A leucine set among small alanines, on a helix that gives way to a glycine- and proline-containing loop, is the landmark of this site. The target is a head-tail connector protein from Comamonadaceae, possibly one domain of it, and the binder is a nanobody. Every structure and outcome here was predicted by computation, not measured.

Target: MITSLDLARRYCRASTSDDVLLTLLVEAAEGLAEKFLNRKVFADQVALDAALADGTAGDSPMVANAQFRAAVLEMVSDRYDKRGDQPTPAAMTRAERILWTDRVGLGV

Starting nanobody: QVKLEESGGGSVQAGGSLRLSCAASGHISSILSMGWFRQVPGKEREGVARIIIRSGTTWYADSVRDRFTISQDNAKNTVYLQMNSLKLEDTAIYYCTLYERERGSPYGFRKVWGQGTQVTVSS

Folding the sequences together gives this model.
Amino acid sequence: MITSLDLARRYCRASTSDDVLLTLLVEAAEGLAEKFLNRKVFADQVALDAALADGTAGDSPMVANAQFRAAVLEMVSDRYDKRGDQPTPAAMTRAERILWTDRVGLGV
Amino acid sequence: QVKLEESGGGSVQAGGSLRLSCAASGHISSILSMGWFRQVPGKEREGVARIIIRSGTTWYADSVRDRFTISQDNAKNTVYLQMNSLKLEDTAIYYCTLYERERGSPYGFRKVWGQGTQVTVSS
Repeated sequence: MITSLDLARRYCRASTSDDVLLTLLVEAAEGLAEKFLNRKVFADQVALDAALADGTAGDSPMVANAQFRAAVLEMVSDRYDKRGDQPTPAAMTRAERILWTDRVGLGV
Repeated sequence: QVKLEESGGGSVQAGGSLRLSCAASGHISSILSMGWFRQVPGKEREGVARIIIRSGTTWYADSVRDRFTISQDNAKNTVYLQMNSLKLEDTAIYYCTLYERERGSPYGFRKVWGQGTQVTVSS
């Protein structure tokens, strides 16, 4: 996970009894963010360097920034509050606006 | 923006040696790592060797470990792939690749590919 479980819990105002749910929601939201960005995202430079060394970094790797984590939390909190199986269209639009400038590969 | 110039390819008998070179020019302070991929026609490209420029940490594919050595000359912004004990299966197009920091972004990187050089190993 790139976005900390503790941050997600605080952002959602959740208790530790929701940690299994929040882990699932964070992992799902990070997947959606990576798909939108069209790039692999790494928690820090150490993680990126390891992926570069073993050839798994992809074509346009990125180190996670505050915008990535904010977009993930937007999607997580929406699903957590509404108990939906995916973020609402409004939450997706907000997350995508946050991520827009880091997106690559738009010509295809 | 970074530009690559590749050299050193060609034909060699099995058991022989070749040295590939890849020289970087332009905005070289943005380079994170350099290395090689190779491609046999009709197959996917596979990683061969890579070096992290700042740390000197190297990686090798299992198929070339102990036969190939990647090294850098930072004064010339060049990496070398020394290929020893070459086998018929090493025949491929070898692409120098690098990862550079995206312009205007402290967080994003992109892979840059060279034009490729043919390596042919014959019996």

Numbering runs sequentially along each chain rather than by an antibody scheme, and all changes were made in the binder. At the start, CDR1 and CDR2 met the helix around target L52, while CDR3 lay along the loop from target A57 to N65 and reached target R39.

## Trial 1: L32I and W59V

L32 in CDR1 rested on target L52, and W59 in CDR2 covered target A53 and D54. With L32I and W59V, the predicted binding verdict was favorable, and both were kept. I32 still met target L52, while V59 touched only A53. Compact, branched side chains may have suited this helix, though neither change was tested alone.

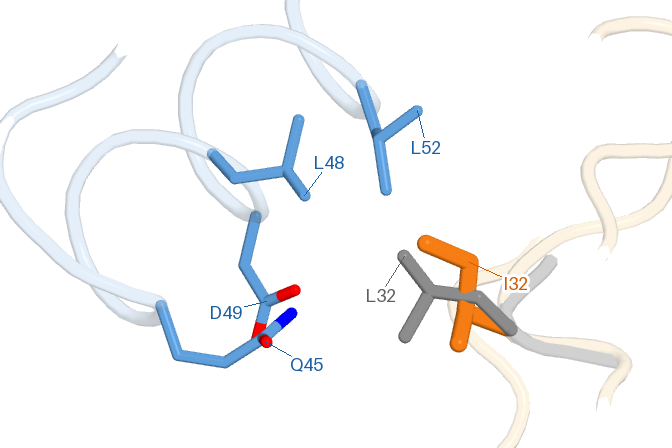
L32I beside target L48, D49 and L52, with the old side chain gray, the new one orange and target residues blue. Throughout, dashed lines are the polar contacts of just the one model drawn; the text counts only contacts that most of the models share.

## Trial 2: Y99K and F109I

In CDR3, Y99 lay against target L52, A57 and P61 and hydrogen-bonded to the G58 backbone. F109 contacted target L48 and shared a backbone hydrogen bond with P61. Following Y99K and F109I, the complex was predicted to be far less stable. No reliable binding position emerged, perhaps because both rings had left a largely nonpolar patch and a charge had entered it.

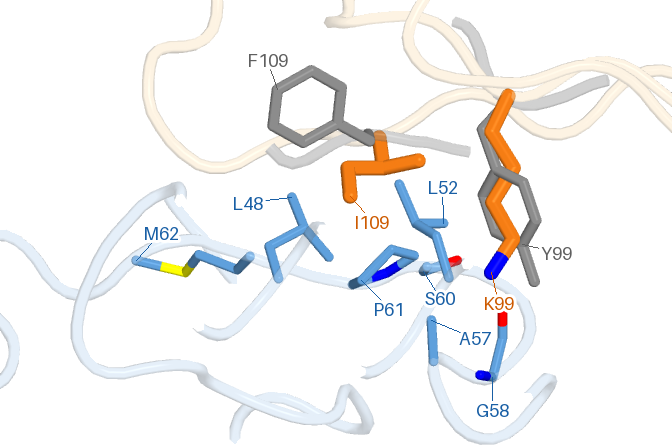
F109I and Y99K, overlaid on the earlier pose, with target L48, L52 and P61.

## Trial 3: S33L, G108L and F109Y

S33 touched target L52, G108 only grazed target R39, P61 and M62, and F109 sat on target L48 and P61. S33L, G108L and F109Y gave a predicted improvement on the running best and were carried forward.

L33 stayed on target L52, and L108 filled the space against target R39, M62 and D102. Y109 preserved the phenylalanine's contacts, adding hydrogen bonds to target Q45 through its side chain and to R39 through its backbone. Binder R103 also bonded to the target T101 backbone. Fuller packing and new polar contacts probably shared the credit.

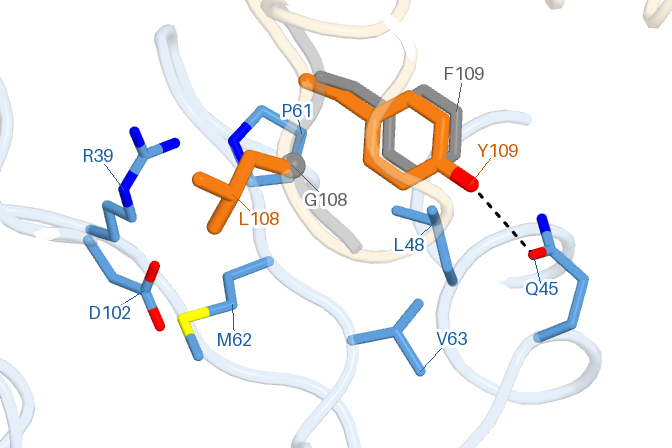
F109Y and G108L among target R39, Q45, L48, M62 and D102.

## Trial 4: Y107P and K111Q

Y107 paired its backbone with target V63 and leaned on V63 and N65, while K111 made a similar pairing with target D59. For Y107P and K111Q, the computed verdict was strongly unfavorable, with no dependable pose. Proline lacks an amide hydrogen and restricts the backbone, which could have disrupted the pairing. Glutamine also removed a positive charge beside D59.

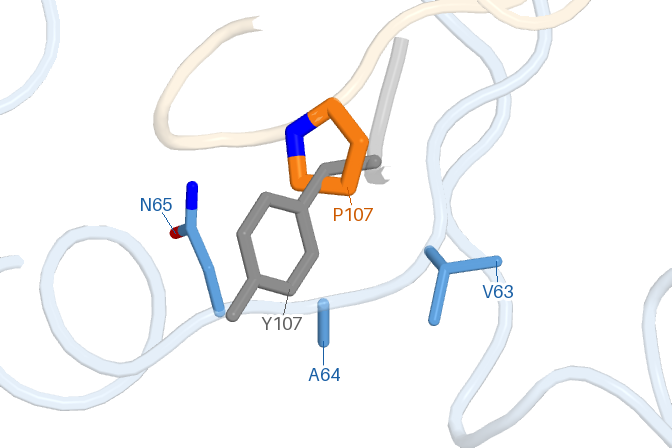
Y107P, overlaid on the earlier pose, with target V63, A64 and N65.

## Trial 5: V59L and Y109D

V59 touched target A53, and Y109 spanned target R39, Q45, L48 and P61. After V59L and Y109D, the modelled complex was much less stable, and its arrangement was uncertain. Aspartate was the likelier cause, since it put a short, charged group where a ring had covered leucine and proline.

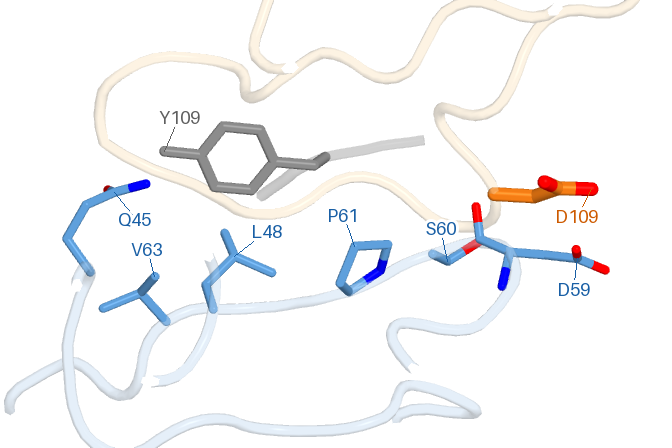
Y109D, overlaid on the earlier pose, with target Q45, L48 and P61.

## Trial 6: I52L and K111R

Binder I52 now rested on target A53, and K111 on target D59. Predicted binding improved with I52L and K111R, and both joined the running best. Binder L52 reached target D49 as well as A53. R111 kept the backbone bond and formed a salt bridge with D59, which lysine had made at the start but since lost. Either leucine's shape or arginine's reach could explain the gain.

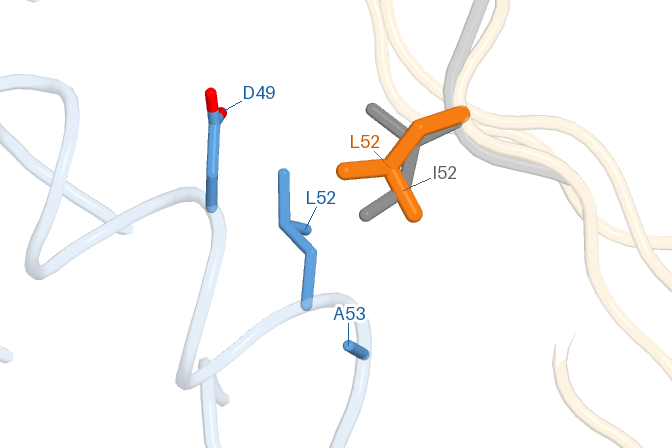
I52L against target D49, L52 and A53.

## Trial 7: R54N and Y99G

R54 in CDR2 only brushed target Q45, whereas Y99 contacted target L52, G58 and P61. The predicted verdict on R54N and Y99G was strongly unfavorable. The binder found no convincing position, most plausibly because glycine left a hollow between the target's helix and loop.

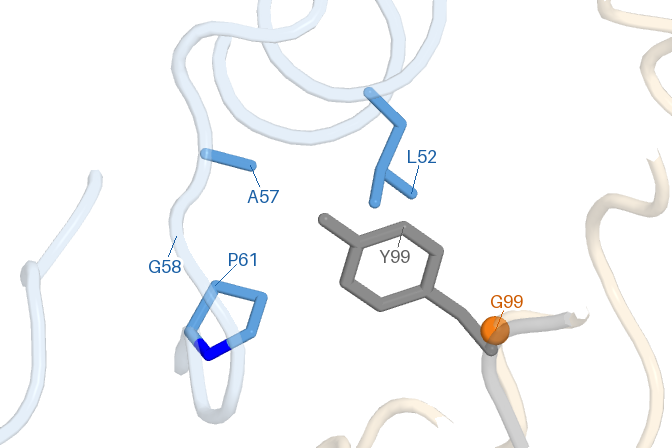
Y99G with target L52, A57, G58 and P61.

## Trial 8: L52S and L108P

Binder L52 covered target D49 and A53, and L108 lay against target R39, M62 and D102. Following L52S and L108P, the complex was predicted to be far less stable and could not be placed reliably. Two separate patches lost a leucine, and proline may also have distorted CDR3.

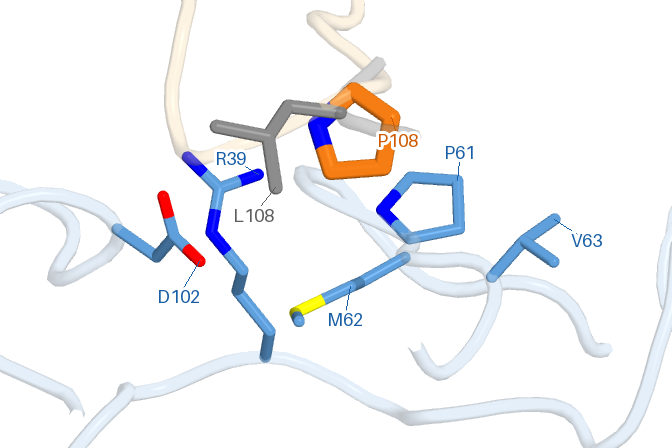
L108P, overlaid on the earlier pose, with target R39, M62 and D102.

## Trial 9: L33P, R50K and R110P

L33 touched target L52, R50 hydrogen-bonded to the backbone of target L52 and A53, and R110 skimmed target D59 and S60. L33P, R50K and R110P brought a large predicted regression from the running best. No trustworthy pose was found. Lysine can still donate hydrogen bonds, so backbone strain from the prolines seemed the better explanation.

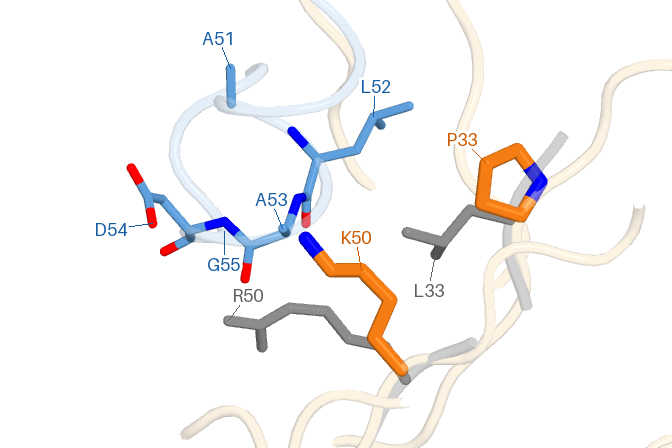
R50K and L33P, overlaid on the earlier pose, with target L52, A53 and D54.

## Trial 10: E102D and Y109L

Binder E102 formed a salt bridge with target R39, and Y109 bonded to target Q45 while covering L48 and P61. For E102D and Y109L, the computed verdict was unfavorable.

The aspartate preserved the salt bridge. L109 kept the backbone bonds and packing, even reaching target L52, but could not bond to Q45. Binder I32 left target L52, while binder R103 gained a bond to the backbone of target R103. Losing tyrosine's ring and hydroxyl probably mattered more than shortening the acid.

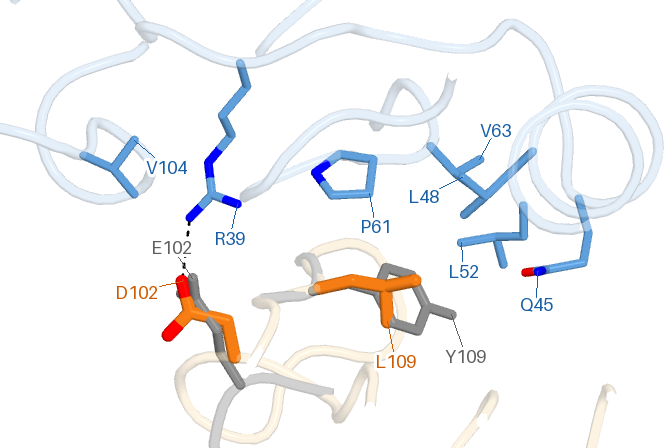
Y109L and E102D with target R39, Q45, L48 and P61.

## Trial 11: R54W and Y107N

R54 lay at the fringe near target Q45, and Y107 contacted target V63 and N65. After R54W and Y107N, the modelled complex was about equally stable, and the running best stood. W54 made no lasting contact. N107 lost N65 but kept the backbone pairing with V63 and added a side-chain bond to that backbone, suggesting that the pairing mattered more than the ring.

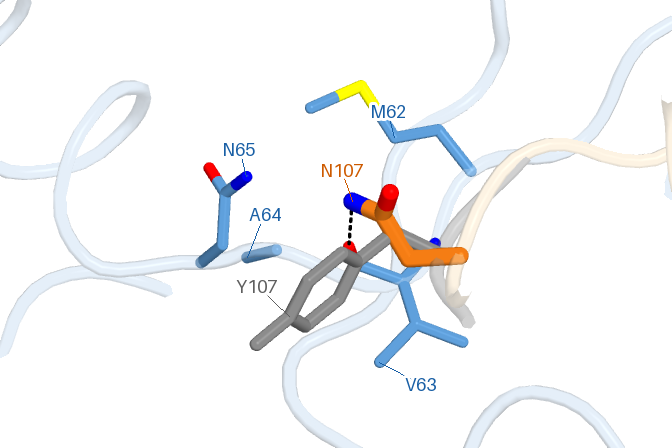
Y107N beside target M62, V63 and N65.

## Trial 12: E102W and R110N

E102 paired with target R39, while R110 made only glancing contact with target D59 and S60. E102W and R110N produced a predicted regression from the running best. W102 settled against target D102 and V104, and N110 hydrogen-bonded to target S60. These new contacts apparently did not repay the lost salt bridge.

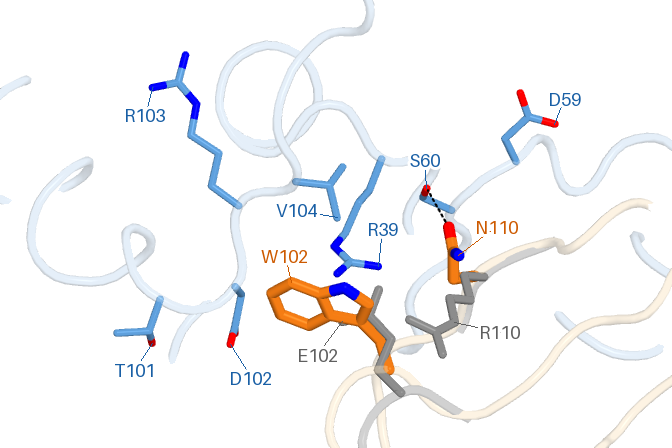
E102W and R110N with target R39, S60, D102 and V104.

## Trial 13: L52E, Y99F and Y107H

Binder L52 sat on target D49 and A53, Y99 bonded to the target G58 backbone, and Y107 lay along target V63 and N65. The predicted verdict on L52E, Y99F and Y107H was strongly unfavorable.

H107 gained hydrogen bonds to target N65 and D102, but F99, though still packed, lost the G58 bond. E52 had no stable contact, binder I32 and V59 left the helix, and R50 lost its bond to target L52. An acid facing target D49 may have pushed this side of the binder away.

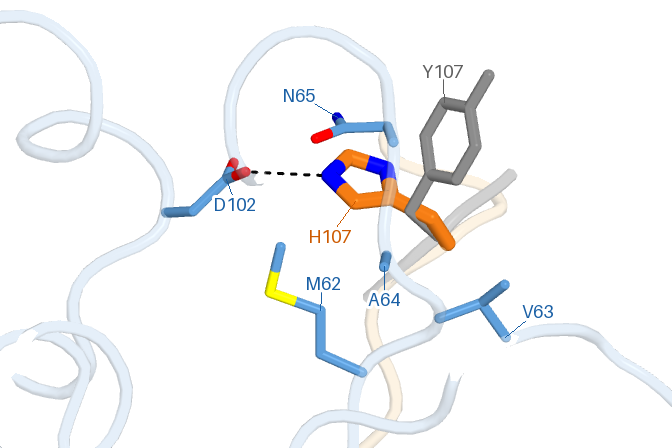
Y107H among target M62, V63, N65 and D102.

## Trial 14: R50W, E102S and L108Q

R50 bonded to the backbone of target L52 and A53, E102 paired with target R39, and L108 contacted target R39, M62 and D102. Following R50W, E102S and L108Q, the complex was predicted to be much less stable, with no credible pose. A hydrogen-bonding arginine, a salt bridge and nonpolar packing were all given up together, so blame could not be assigned.

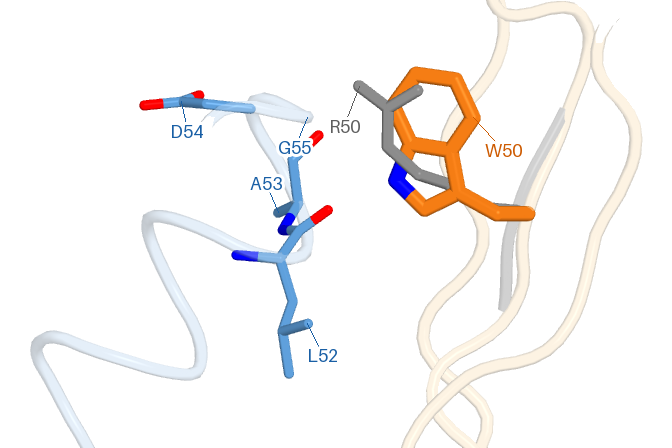
R50W, overlaid on the earlier pose, with target L52, A53 and D54.

## Trial 15: R54S, V59W and R110K

V59 rested on target A53, while R54 brushed target Q45 and R110 brushed target D59 and S60. With R54S, V59W and R110K, predicted binding fell below the running best. S54 made no lasting contact, and K110 remained marginal. W59 hardly reached A53, which binder L52 also lost, so the bulky ring may have disturbed its neighbor's fit.

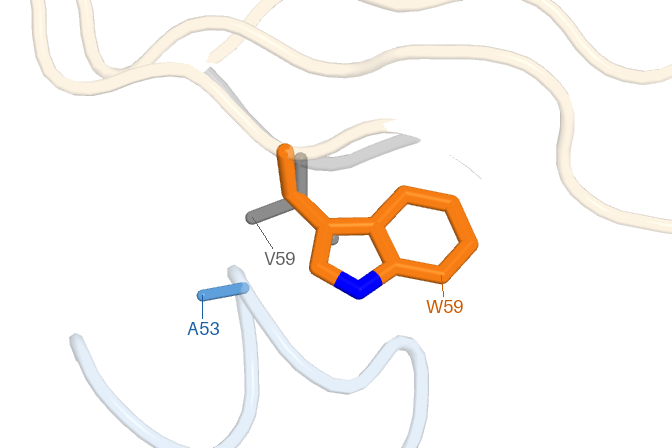
V59W beside target A53.

## Trial 16: L52S and Y107L

Binder L52 contacted target D49 and A53, and Y107 contacted target V63 and N65. For L52S and Y107L, the computed verdict was strongly unfavorable. L107 reproduced the tyrosine's contacts, but S52 lost hold of the target. Binder I32 and V59 also came away, although R50 now leaned on A53. This pointed to serine being too small and polar to support the helix contact.

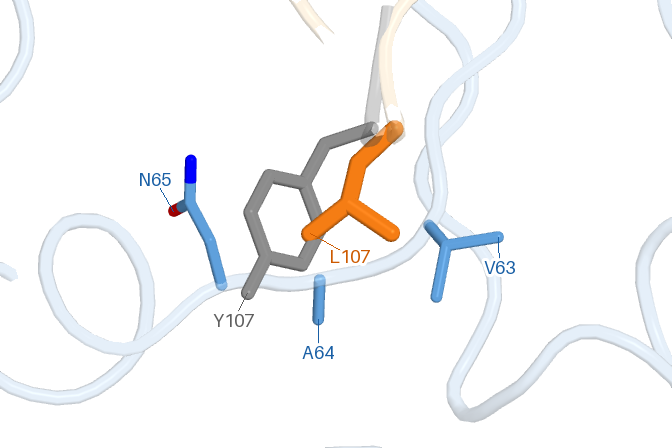
Y107L beside target V63, A64 and N65.

## Trial 17: L33S, R50K and E102D

L33 touched target L52, R50 bonded to the backbone of target L52 and A53, and E102 paired with target R39. After L33S, R50K and E102D, the modelled complex was about equally stable, and the changes were not kept.

S33 lost contact, but K50 retained the backbone bonds and touched A53, and the aspartate held the salt bridge. Binder L52 shifted from target A53 to target L52, and the bond between the two chains' R103 residues reappeared. This tolerance strengthened the case against the prolines in trial 9 and Y109L in trial 10.

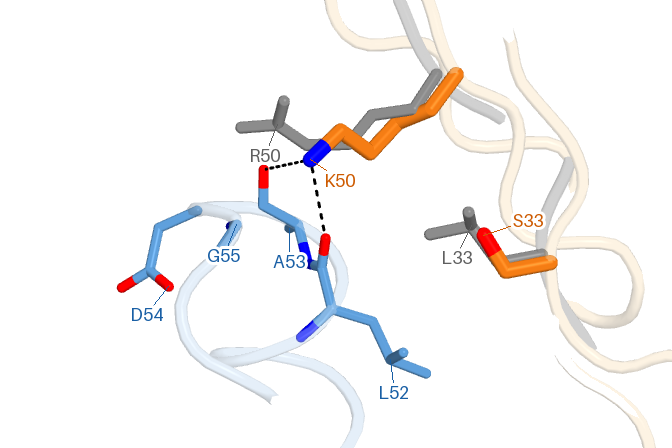
R50K and L33S with target L52, A53 and D54.

## Trial 18: S29Y and I53T

Neither S29 in CDR1 nor I53 in CDR2 had a lasting contact with the target. S29Y and I53T gave a predicted improvement on the running best and were retained. The new residues made no lasting contact either, so the contacts did not explain the gain.

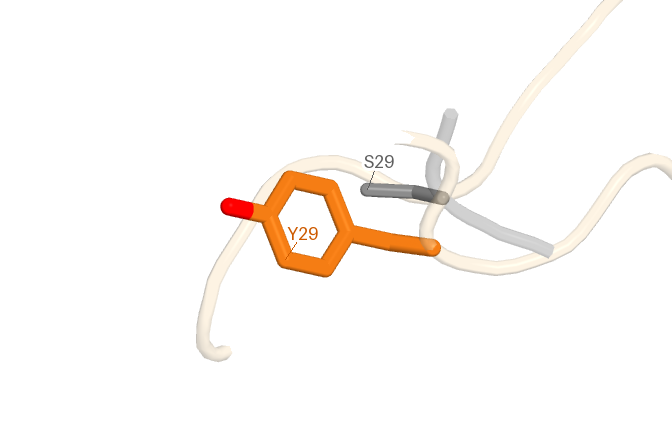
S29Y, with no target residue near enough to be drawn.

## Trial 19: L52I and V59W

Binder L52 lay on target D49 and A53, and V59 on A53. The predicted verdict on L52I and V59W, both reversions to starting residues, was strongly unfavorable. I52 lost steady contact, and W59 only grazed A53. Since both had touched the helix in the starting design, their fit probably depended on surrounding residues that had since changed.

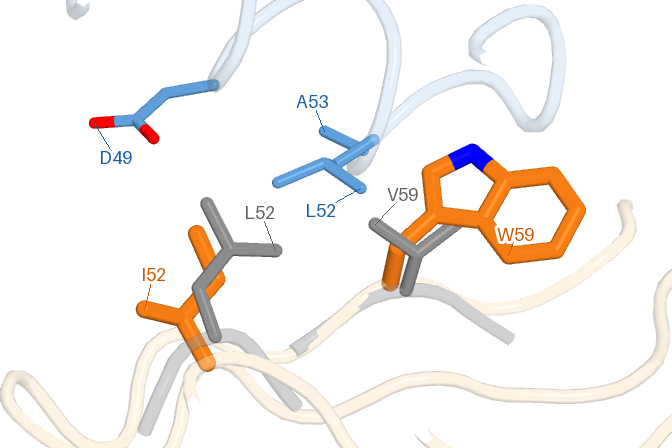
L52I and V59W with target D49, L52 and A53.

## What the predictions favor

The best design came from trial 18 and was predicted, with a confident interface, to bind far better than the start. It carried S29Y, L32I, S33L, I52L, I53T, W59V, G108L, F109Y and K111R.

Final nanobody: QVKLEESGGGSVQAGGSLRLSCAASGHIYSIILMGWFRQVPGKEREGVARILTRSGTTVYADSVRDRFTISQDNAKNTVYLQMNSLKLEDTAIYYCTLYERERGSPYLYRRVWGQGTQVTVSS

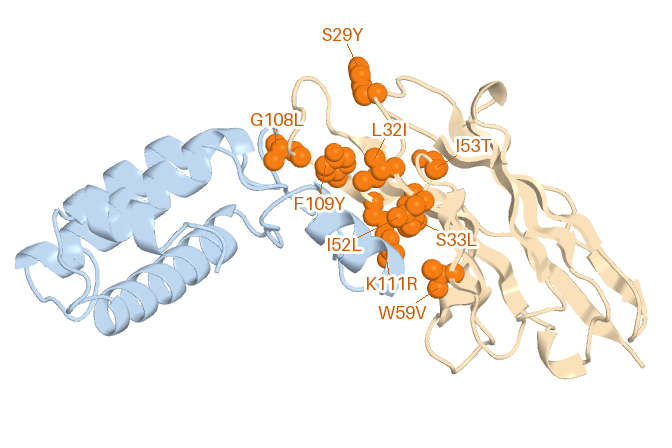
The final complex, with the target pale blue, the binder pale orange and side chains that differ from the start as orange spheres.

On the helix around target L52 and A53, the predictions favor moderate aliphatic side chains: binder I32, V59 and especially leucine at 52, with L33 less critical. Binder position 50 suits a long, positive hydrogen-bond donor for the target backbone.

In CDR3, they favor tyrosines at 99 and 109, whose rings cover the surface around target P61 while their hydroxyls reach G58 and Q45. Leucine at 108 fills the space by target M62, and an acid at 102 pairs with target R39. Binder positions 107, 109 and 111 pair their backbones with target V63, P61 and D59. Position 107 accepts more than one kind of side chain, and arginine suits 111, although its salt bridge did not persist in the final model.

Although changes were always tested in combination, the predictions argue against proline in the contacting loops, serine or glutamate at binder 52, tryptophan at 59, and the loss of either the acid at 102 or the tyrosines at 99 and 109.